# Mutating a minibinder against AP complex subunit sigma

The target was AP complex subunit sigma.

Target sequence: MAISFILLLSRQGKVRLAKWFATHSDREKAKAVREISTLVLGRKKGACAFVEWKDQTLVYRRYASLYFVFATPSSHYDNPLITLEIMHRYVQTLDAYFGNVCELDIVFGFEKAYLLLDEMFIAGELAEAGRRAAVQAVKDMEREEERDHVRDIERSLRDSGFI

Starting binder sequence: PEALEALGGEPTLAEVQAYFDPHWEAAKSDDDIYDIEEDGIDVIMEMSPELQPYARPYVKTSYLYYLNQ

A model of the two together, with the target as the first chain:
């Protein structure tokens, strides 16, 4: 299973996350975002979650306020139900990290959302055992960042003439 | 953009809370709750980075509309 790209879209069409595993120019990325947003957000509730777009098979689903869109090359004839399962695993990984994950968490924790995605996928291939390890690796990075921030805050408070 | 227009460019935490609390009480559908969170994201993005973490609780409750199927 090779995933070409992943998009997380708001109900208004804003991109909350975009990960490109295949090579794309900035123009191609902008076109994909525009066309896929129109295609996915314009569909009625209950419409088929699988849609063809250019040379890609799009598998999408709404999770609360966000649309998750995974694209696979149509030439690979991948089973879209497997793509849905992979999508669910990413959502579960986000939930395990953030705790009751919501759109706000993706926006303000986007770096962690990207890191979790990168830990789960290598060149668009799912690393089956990576979910637990990915969450732990990101949590370890967070603890180191927090220790650095605490030291910076303490230093700033001590040294600053800032009110 | 309705919340941004009402609150201006640099609202206080108290102003943010006062704006959103009635919207939570009036919310009747899932989409109402999503609208509140998404409007709140727009407002928080315009606040100073130091205040943003303290404003998030006023708008973060969409997890009631859970990411499972």

Every structure and binding outcome below was computed, and none was measured in an experiment.

## Helices 3 and 4 of the binder

Mutant 1 carried Q to K at position 17, E to Q at position 38 and I to V at position 44. The set amounted to a predicted downgrade to binding. In the parent sequence, binder E38 on helix 3 formed a salt bridge with target R11 and a hydrogen bond to target Q12, despite lying against the like-charged target E103. Binder I44 rested on target F108, while binder Q17 had no lasting contact. The mutant could not be placed reliably. Losing the charge or trimming the hydrophobic side chain could each have been responsible.

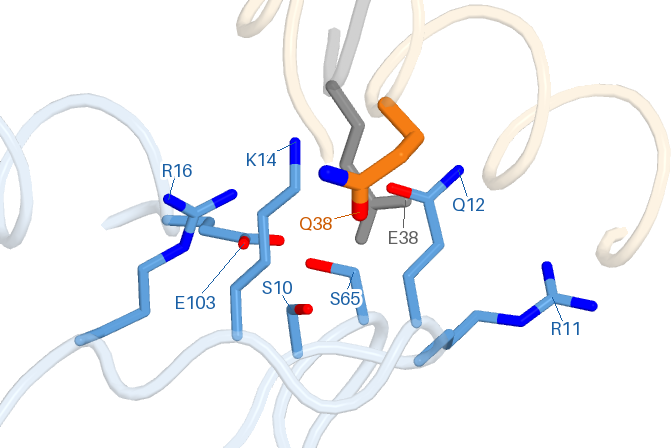
E to Q at position 38, with the old side chain gray, the new one orange and target residues, including R11, Q12 and E103, blue. The close-ups each come from a single predicted structure, whose polar contacts are dashed; the text counts only contacts that most of the models share.

Mutant 2 combined D to Q at position 35, I to W at position 41 and L to W at position 67. Relative to the parent sequence, it seemed to disfavor complex formation in the model. Binder D35 had paired with target R11, binder I41 had nestled among target E103, L104, V107 and F108, and binder L67 had touched target V91. No dependable pose emerged. Tryptophan may have been too bulky at 41, though the other mutations could also have contributed.

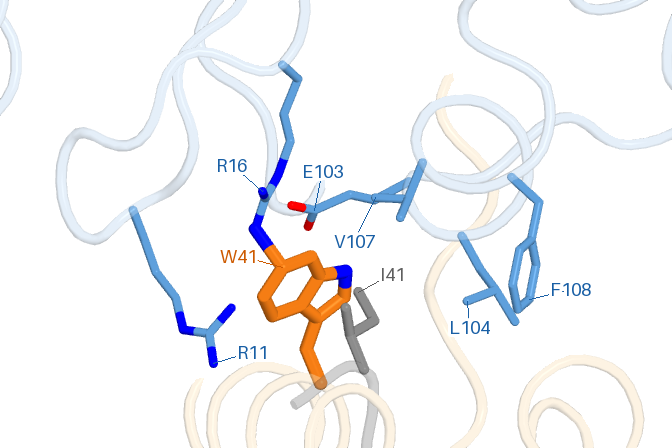
I to W at position 41, with target E103, L104, V107 and F108.

Mutant 3 was logged as Y to L at position 63. Predicted affinity for the target: worsened. Binder Y63, on helix 4, had lain against target N100, and the leucine version had no trustworthy placement. A flat aromatic ring plausibly covered this target loop better than a smaller, branched side chain.

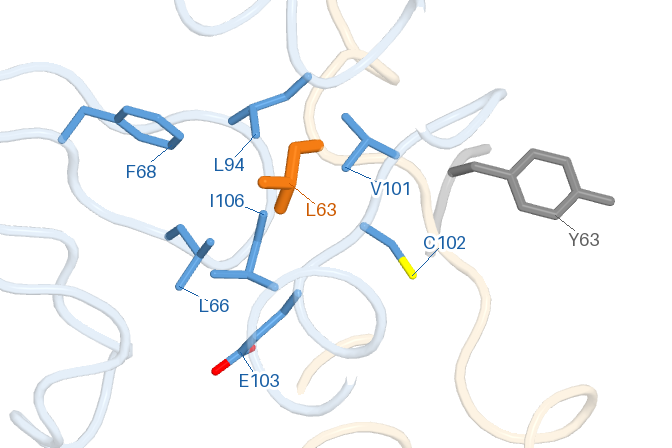
Y to L at position 63, overlaid on the parent pose, with target V101, C102 and E103.

Mutant 4 changed I to V at position 41. Given this mutation, the model expected diminished binding. Binder I41 had reached the hydrophobic helix face formed by target L104, V107 and F108, and with valine the pose became uncertain. Valine is just one carbon smaller, which suggested that this site needed close filling as well as a nonpolar side chain.

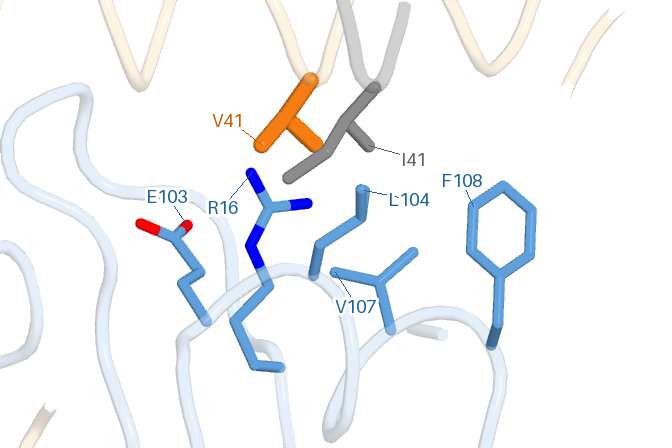
I to V at position 41, with target E103, L104, V107 and F108.

Mutant 5 changed R to Q at position 56. My read of the prediction: probably a gain in affinity. Binder R56 had leaned on target L104 and F108, and Q56 kept the contact with L104. A neutral amide may have suited this hydrophobic surface better than a charged group, although no new contact explained the gain. This mutant became the parent sequence.

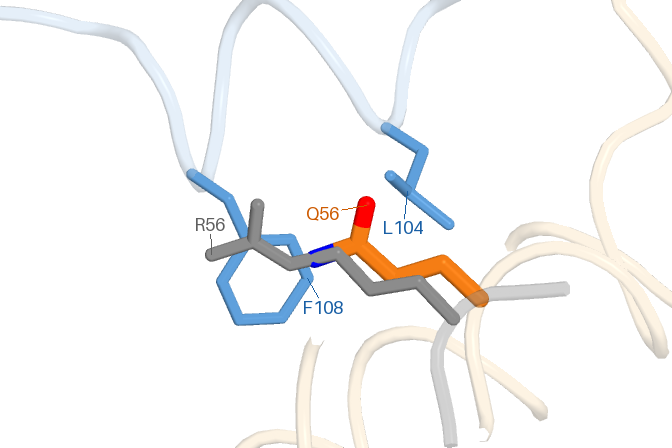
R to Q at position 56, with target L104 and F108.

Mutant 6 repeated I to V at position 41, now alongside binder Q56. In silico, its affinity declined sharply relative to the parent sequence. Isoleucine had still been seated against target E103, L104, V107 and F108, and valine again left the binder without a credible pose. The same direction of change in both backgrounds strengthened the case for a snug fit.

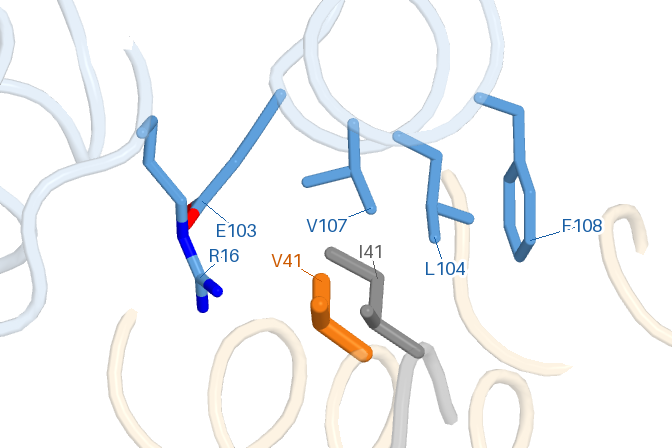
I to V at position 41 in the binder carrying Q56, with target L104, V107 and F108.

Mutant 7 changed T to S at position 61. It could be thought of as neutral for predicted binding. Both side chains only grazed target C102, so the threonine methyl group probably added little to the interface. The mutation was not carried forward.

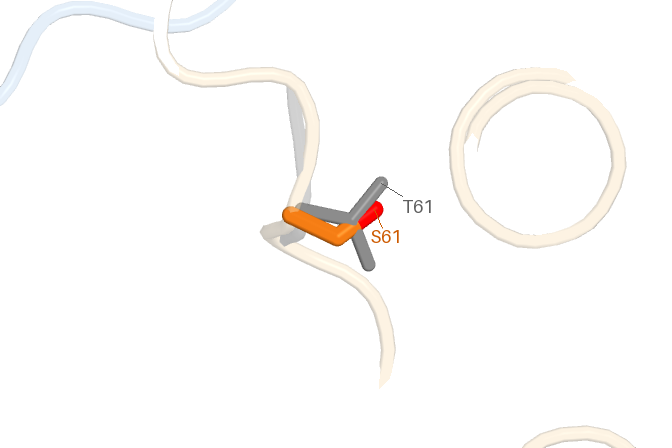
T to S at position 61, with no target residue near enough to be drawn.

## The target surface around R11 and from N100 to F108

Mutant 8 combined D to A at position 35, K to T at position 60 and L to E at position 64. Compared with the parent sequence, it appeared to strongly disfavor the modelled complex. Binder D35 had formed a salt bridge with target R11, and binder K60 another with target D105. In this parent, binder L64 sat among target Y63, L66, F68, V101 and C102, with a backbone hydrogen bond to V101. The mutant had no reliable pose. Lost charge pairs and a carboxylate facing a hydrophobic pocket were both plausible causes.

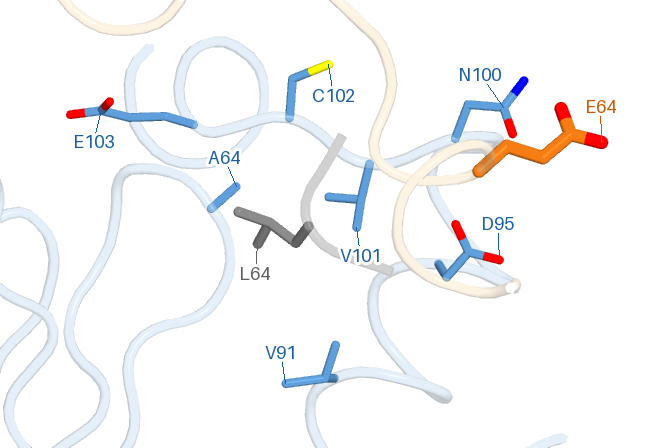
L to E at position 64, overlaid on the parent pose, with target N100, V101 and C102.

Mutant 9 was logged as D to E at position 31, E to R at position 38 and L to S at position 64. Computed affinity for the target: much worse. Binder D31 had formed salt bridges with target R11 and R62, and binder E38 with R11. With no convincing complex to inspect, I could only infer that arginine at 38 might repel target R11. The longer acid at 31 or the small serine at 64 might have added to the loss.

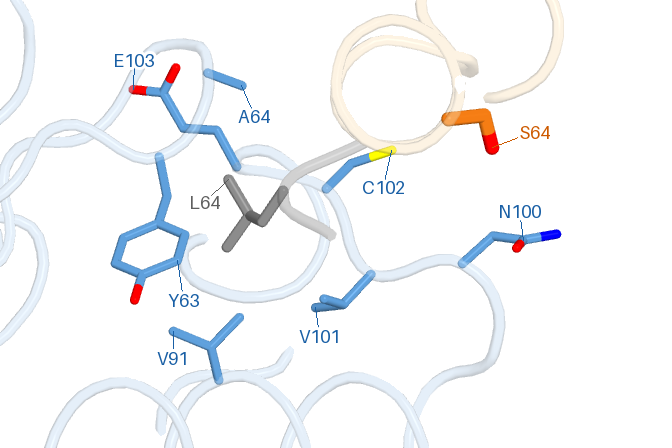
L to S at position 64, overlaid on the parent pose, with target Y63, V101 and C102.

Mutant 10 changed I to A at position 44. With this mutation, the model expected greatly diminished binding. Binder I44 had touched only target F108, yet the alanine version could not be positioned with confidence. A methyl group was probably too short to cover the aromatic ring.

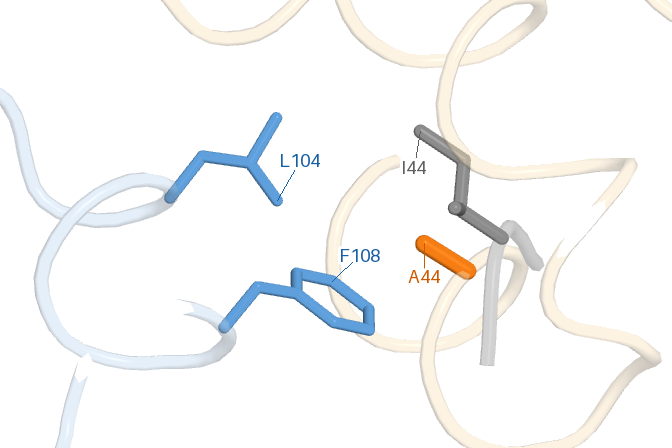
I to A at position 44, with target L104 and F108.

Mutant 11 carried D to Q at position 35, E to Y at position 37 and E to Y at position 38. I read the prediction as a probable loss in affinity. The pose shifted, and binder Q35 made no lasting contact. Binder E37 had hydrogen-bonded to the backbone of target E103 and L104, whereas Y37 kept only the bond to L104. Binder Y38 hydrogen-bonded to target E103 and the backbone of target R11. Elsewhere, binder V59 and K60 gained contacts, but binder D31 lost target R62. The new interactions apparently did not make up for the salt bridges lost at 31, 35 and 38.

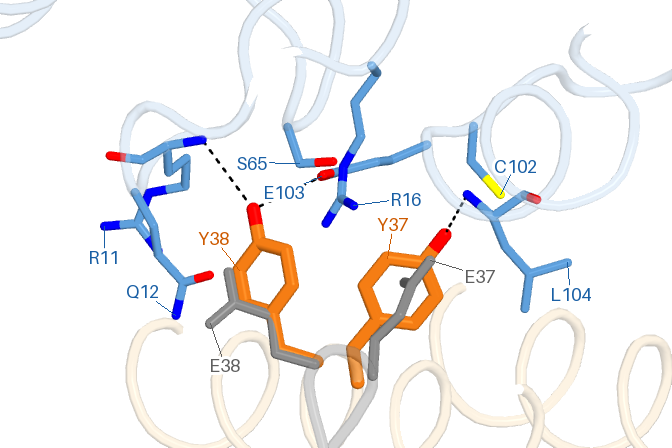
E to Y at positions 37 and 38, with the old binder overlaid on the new pose beside target R11, Q12, E103 and L104.

Mutant 12 combined D to Y at position 31, Y to M at position 63 and N to E at position 68. Its affinity in silico fell far below that of the parent sequence. Binder D31 had paired with target R11 and R62, binder Y63 had covered target N100 and C102, and binder N68 had touched target Y63. The new pose was unresolved. Losing the ring at binder position 63 echoed mutant 3, but removing the acid at 31 could have mattered as much.

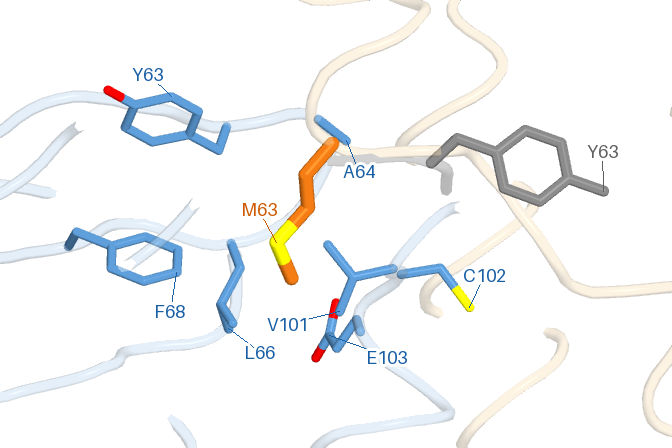
Y to M at binder position 63, with target Y63, V101 and C102.

Mutant 13 carried D to P at position 35, E to L at position 37 and K to E at position 60. It was best thought of as a large downgrade to predicted binding. The original side chains had engaged target R11, the backbone of target E103 and L104, and target D105, respectively. No reliable placement remained. Proline may have distorted helix 3, and glutamate at 60 may have repelled target D105. The effect of leucine at 37 could not be separated out.

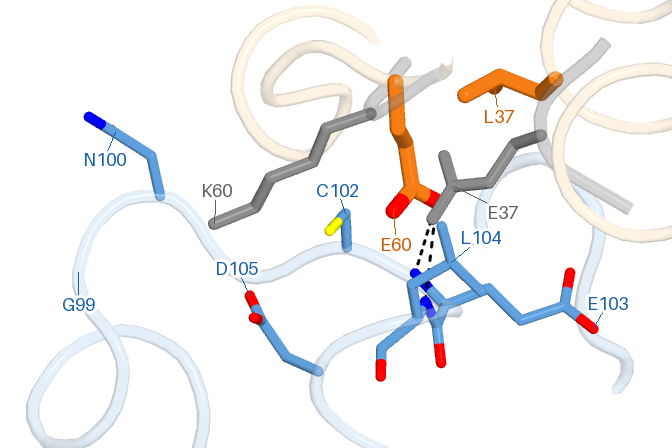
K to E at position 60 and E to L at position 37, with target C102, E103, L104 and D105.

Mutant 14 combined D to E at position 21, E to D at position 37 and E to R at position 38. Relative to the parent sequence, it was predicted to heavily disfavor complex formation. Binder D21 had no regular target partner, so the mutations at 37 and 38 were likelier causes, though the pose was too uncertain to tell. As in mutant 9, an arginine replaced an acid that had paired with target R11.

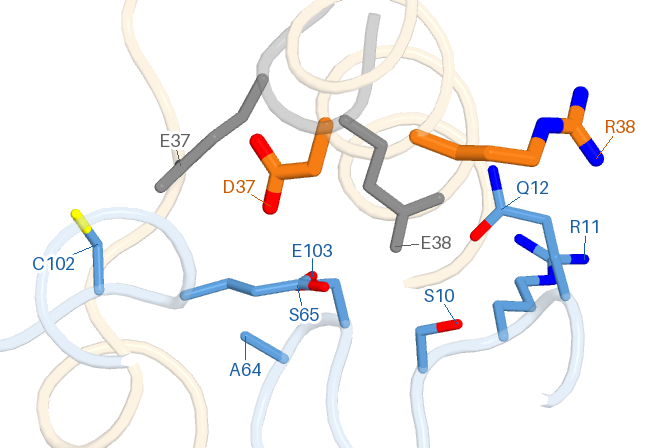
E to R at position 38 and E to D at position 37, with target R11, Q12 and E103.

## Helix 4 and its surroundings

Mutant 15 was logged as Y to S at position 65. Predicted affinity for the target: roughly maintained. Binder Y65 had rested against target Q92 and D95, while S65 touched D95 and hydrogen-bonded to it. The new bond may have offset the lost ring, or this position may have mattered little. The parent sequence stayed unchanged.

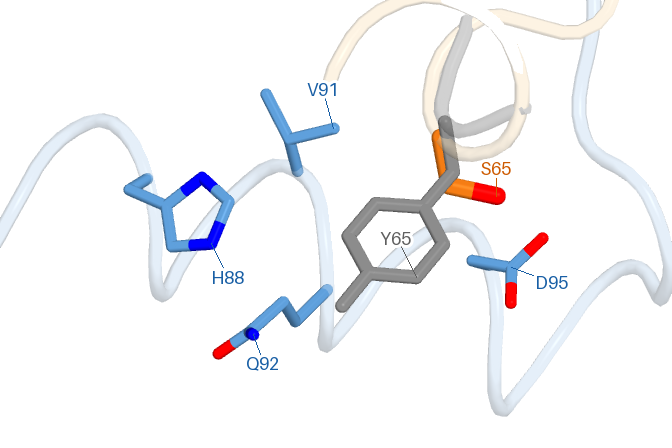
Y to S at position 65, with target H88, V91, Q92 and D95.

Mutant 16 carried E to A at position 37, T to K at position 61 and L to H at position 64. Given these mutations, the model expected greatly improved binding. The pose shifted, and neither A37 nor K61 of the binder held a steady contact. Binder H64 gave up the leucine's hydrophobic contacts, lying against target N100 and hydrogen-bonding to its backbone instead. Binder K60 gained hydrogen bonds to the backbone of target F98 and G99, and binder V59 reached target L104. Binder Y63, Y65 and N68 lost their contacts with target N100, D95 and Y63, respectively. A better seating of helix 4 may have explained the gain, but no single mutation could be credited. All three passed into the parent sequence.

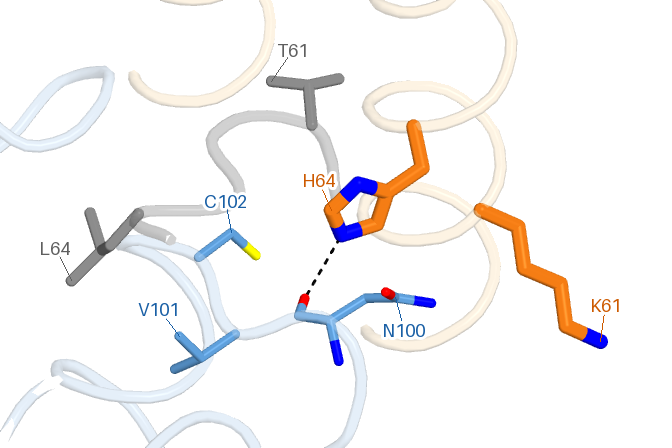
L to H at position 64 and T to K at position 61, with the old binder overlaid on the new pose beside target N100, V101 and C102.

Mutant 17 combined M to E at position 45, Q to Y at position 52 and Y to R at position 63. My read: probably a large loss in computed affinity. Binder M45 had pressed against target F108, which binder Q52 only brushed, and binder Y63 had covered target C102. The mutant found no convincing pose. A charge beside target F108 and the loss of the tyrosine ring were both reasonable explanations.

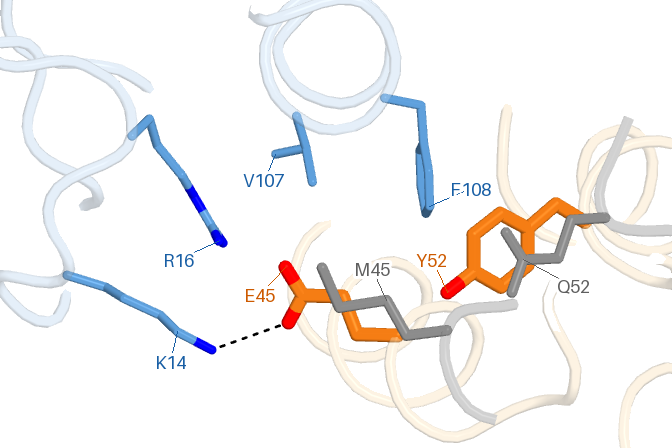
M to E at position 45 and Q to Y at position 52, with target K14, R16, V107 and F108.

## The interface as a whole

Mutant 16 was the best design overall, with a confidently modelled interface and far better predicted binding than the start. It carried E to A at position 37, R to Q at position 56, T to K at position 61 and L to H at position 64.

Final binder sequence: PEALEALGGEPTLAEVQAYFDPHWEAAKSDDDIYDIAEDGIDVIMEMSPELQPYAQPYVKKSYHYYLNQ

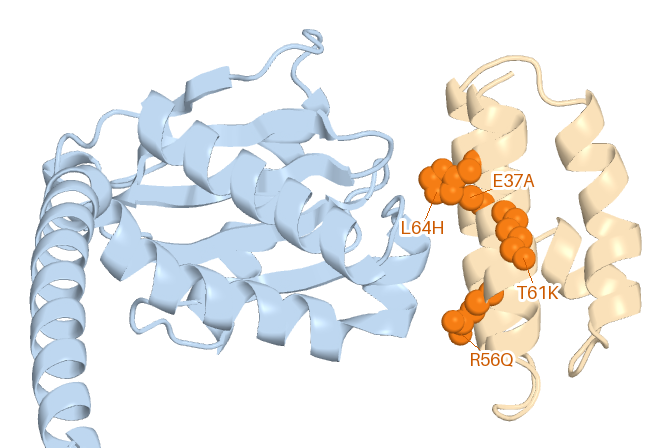
The final complex, with the target pale blue, the binder pale orange and the side chains that differ from the start as orange spheres.

The predictions favored close hydrophobic cover of target L104, V107 and F108, supplied by binder I41, I44, M45 and V59, with glutamine preferred to arginine at 56. They also favored tyrosine at binder position 63, against target C102. Single mutations supported the choices at 41, 44, 56 and 63, while serine at 61 or 65 made little difference.

On the less direct evidence of combined mutations, the predictions favored acids at binder positions 31, 35 and 38 around target R11 and R62, next to the untested binder Y34. They also favored lysine at 60, facing target D105 and the nearby backbone. Histidine at 64, beside target N100, was favored together with alanine at 37 and lysine at 61. The changes to avoid, by these predictions, were shrinking 41 or 44 and removing the ring at 63, and probably also neutralizing or reversing the paired charges, placing a charge at 45 or putting proline in helix 3.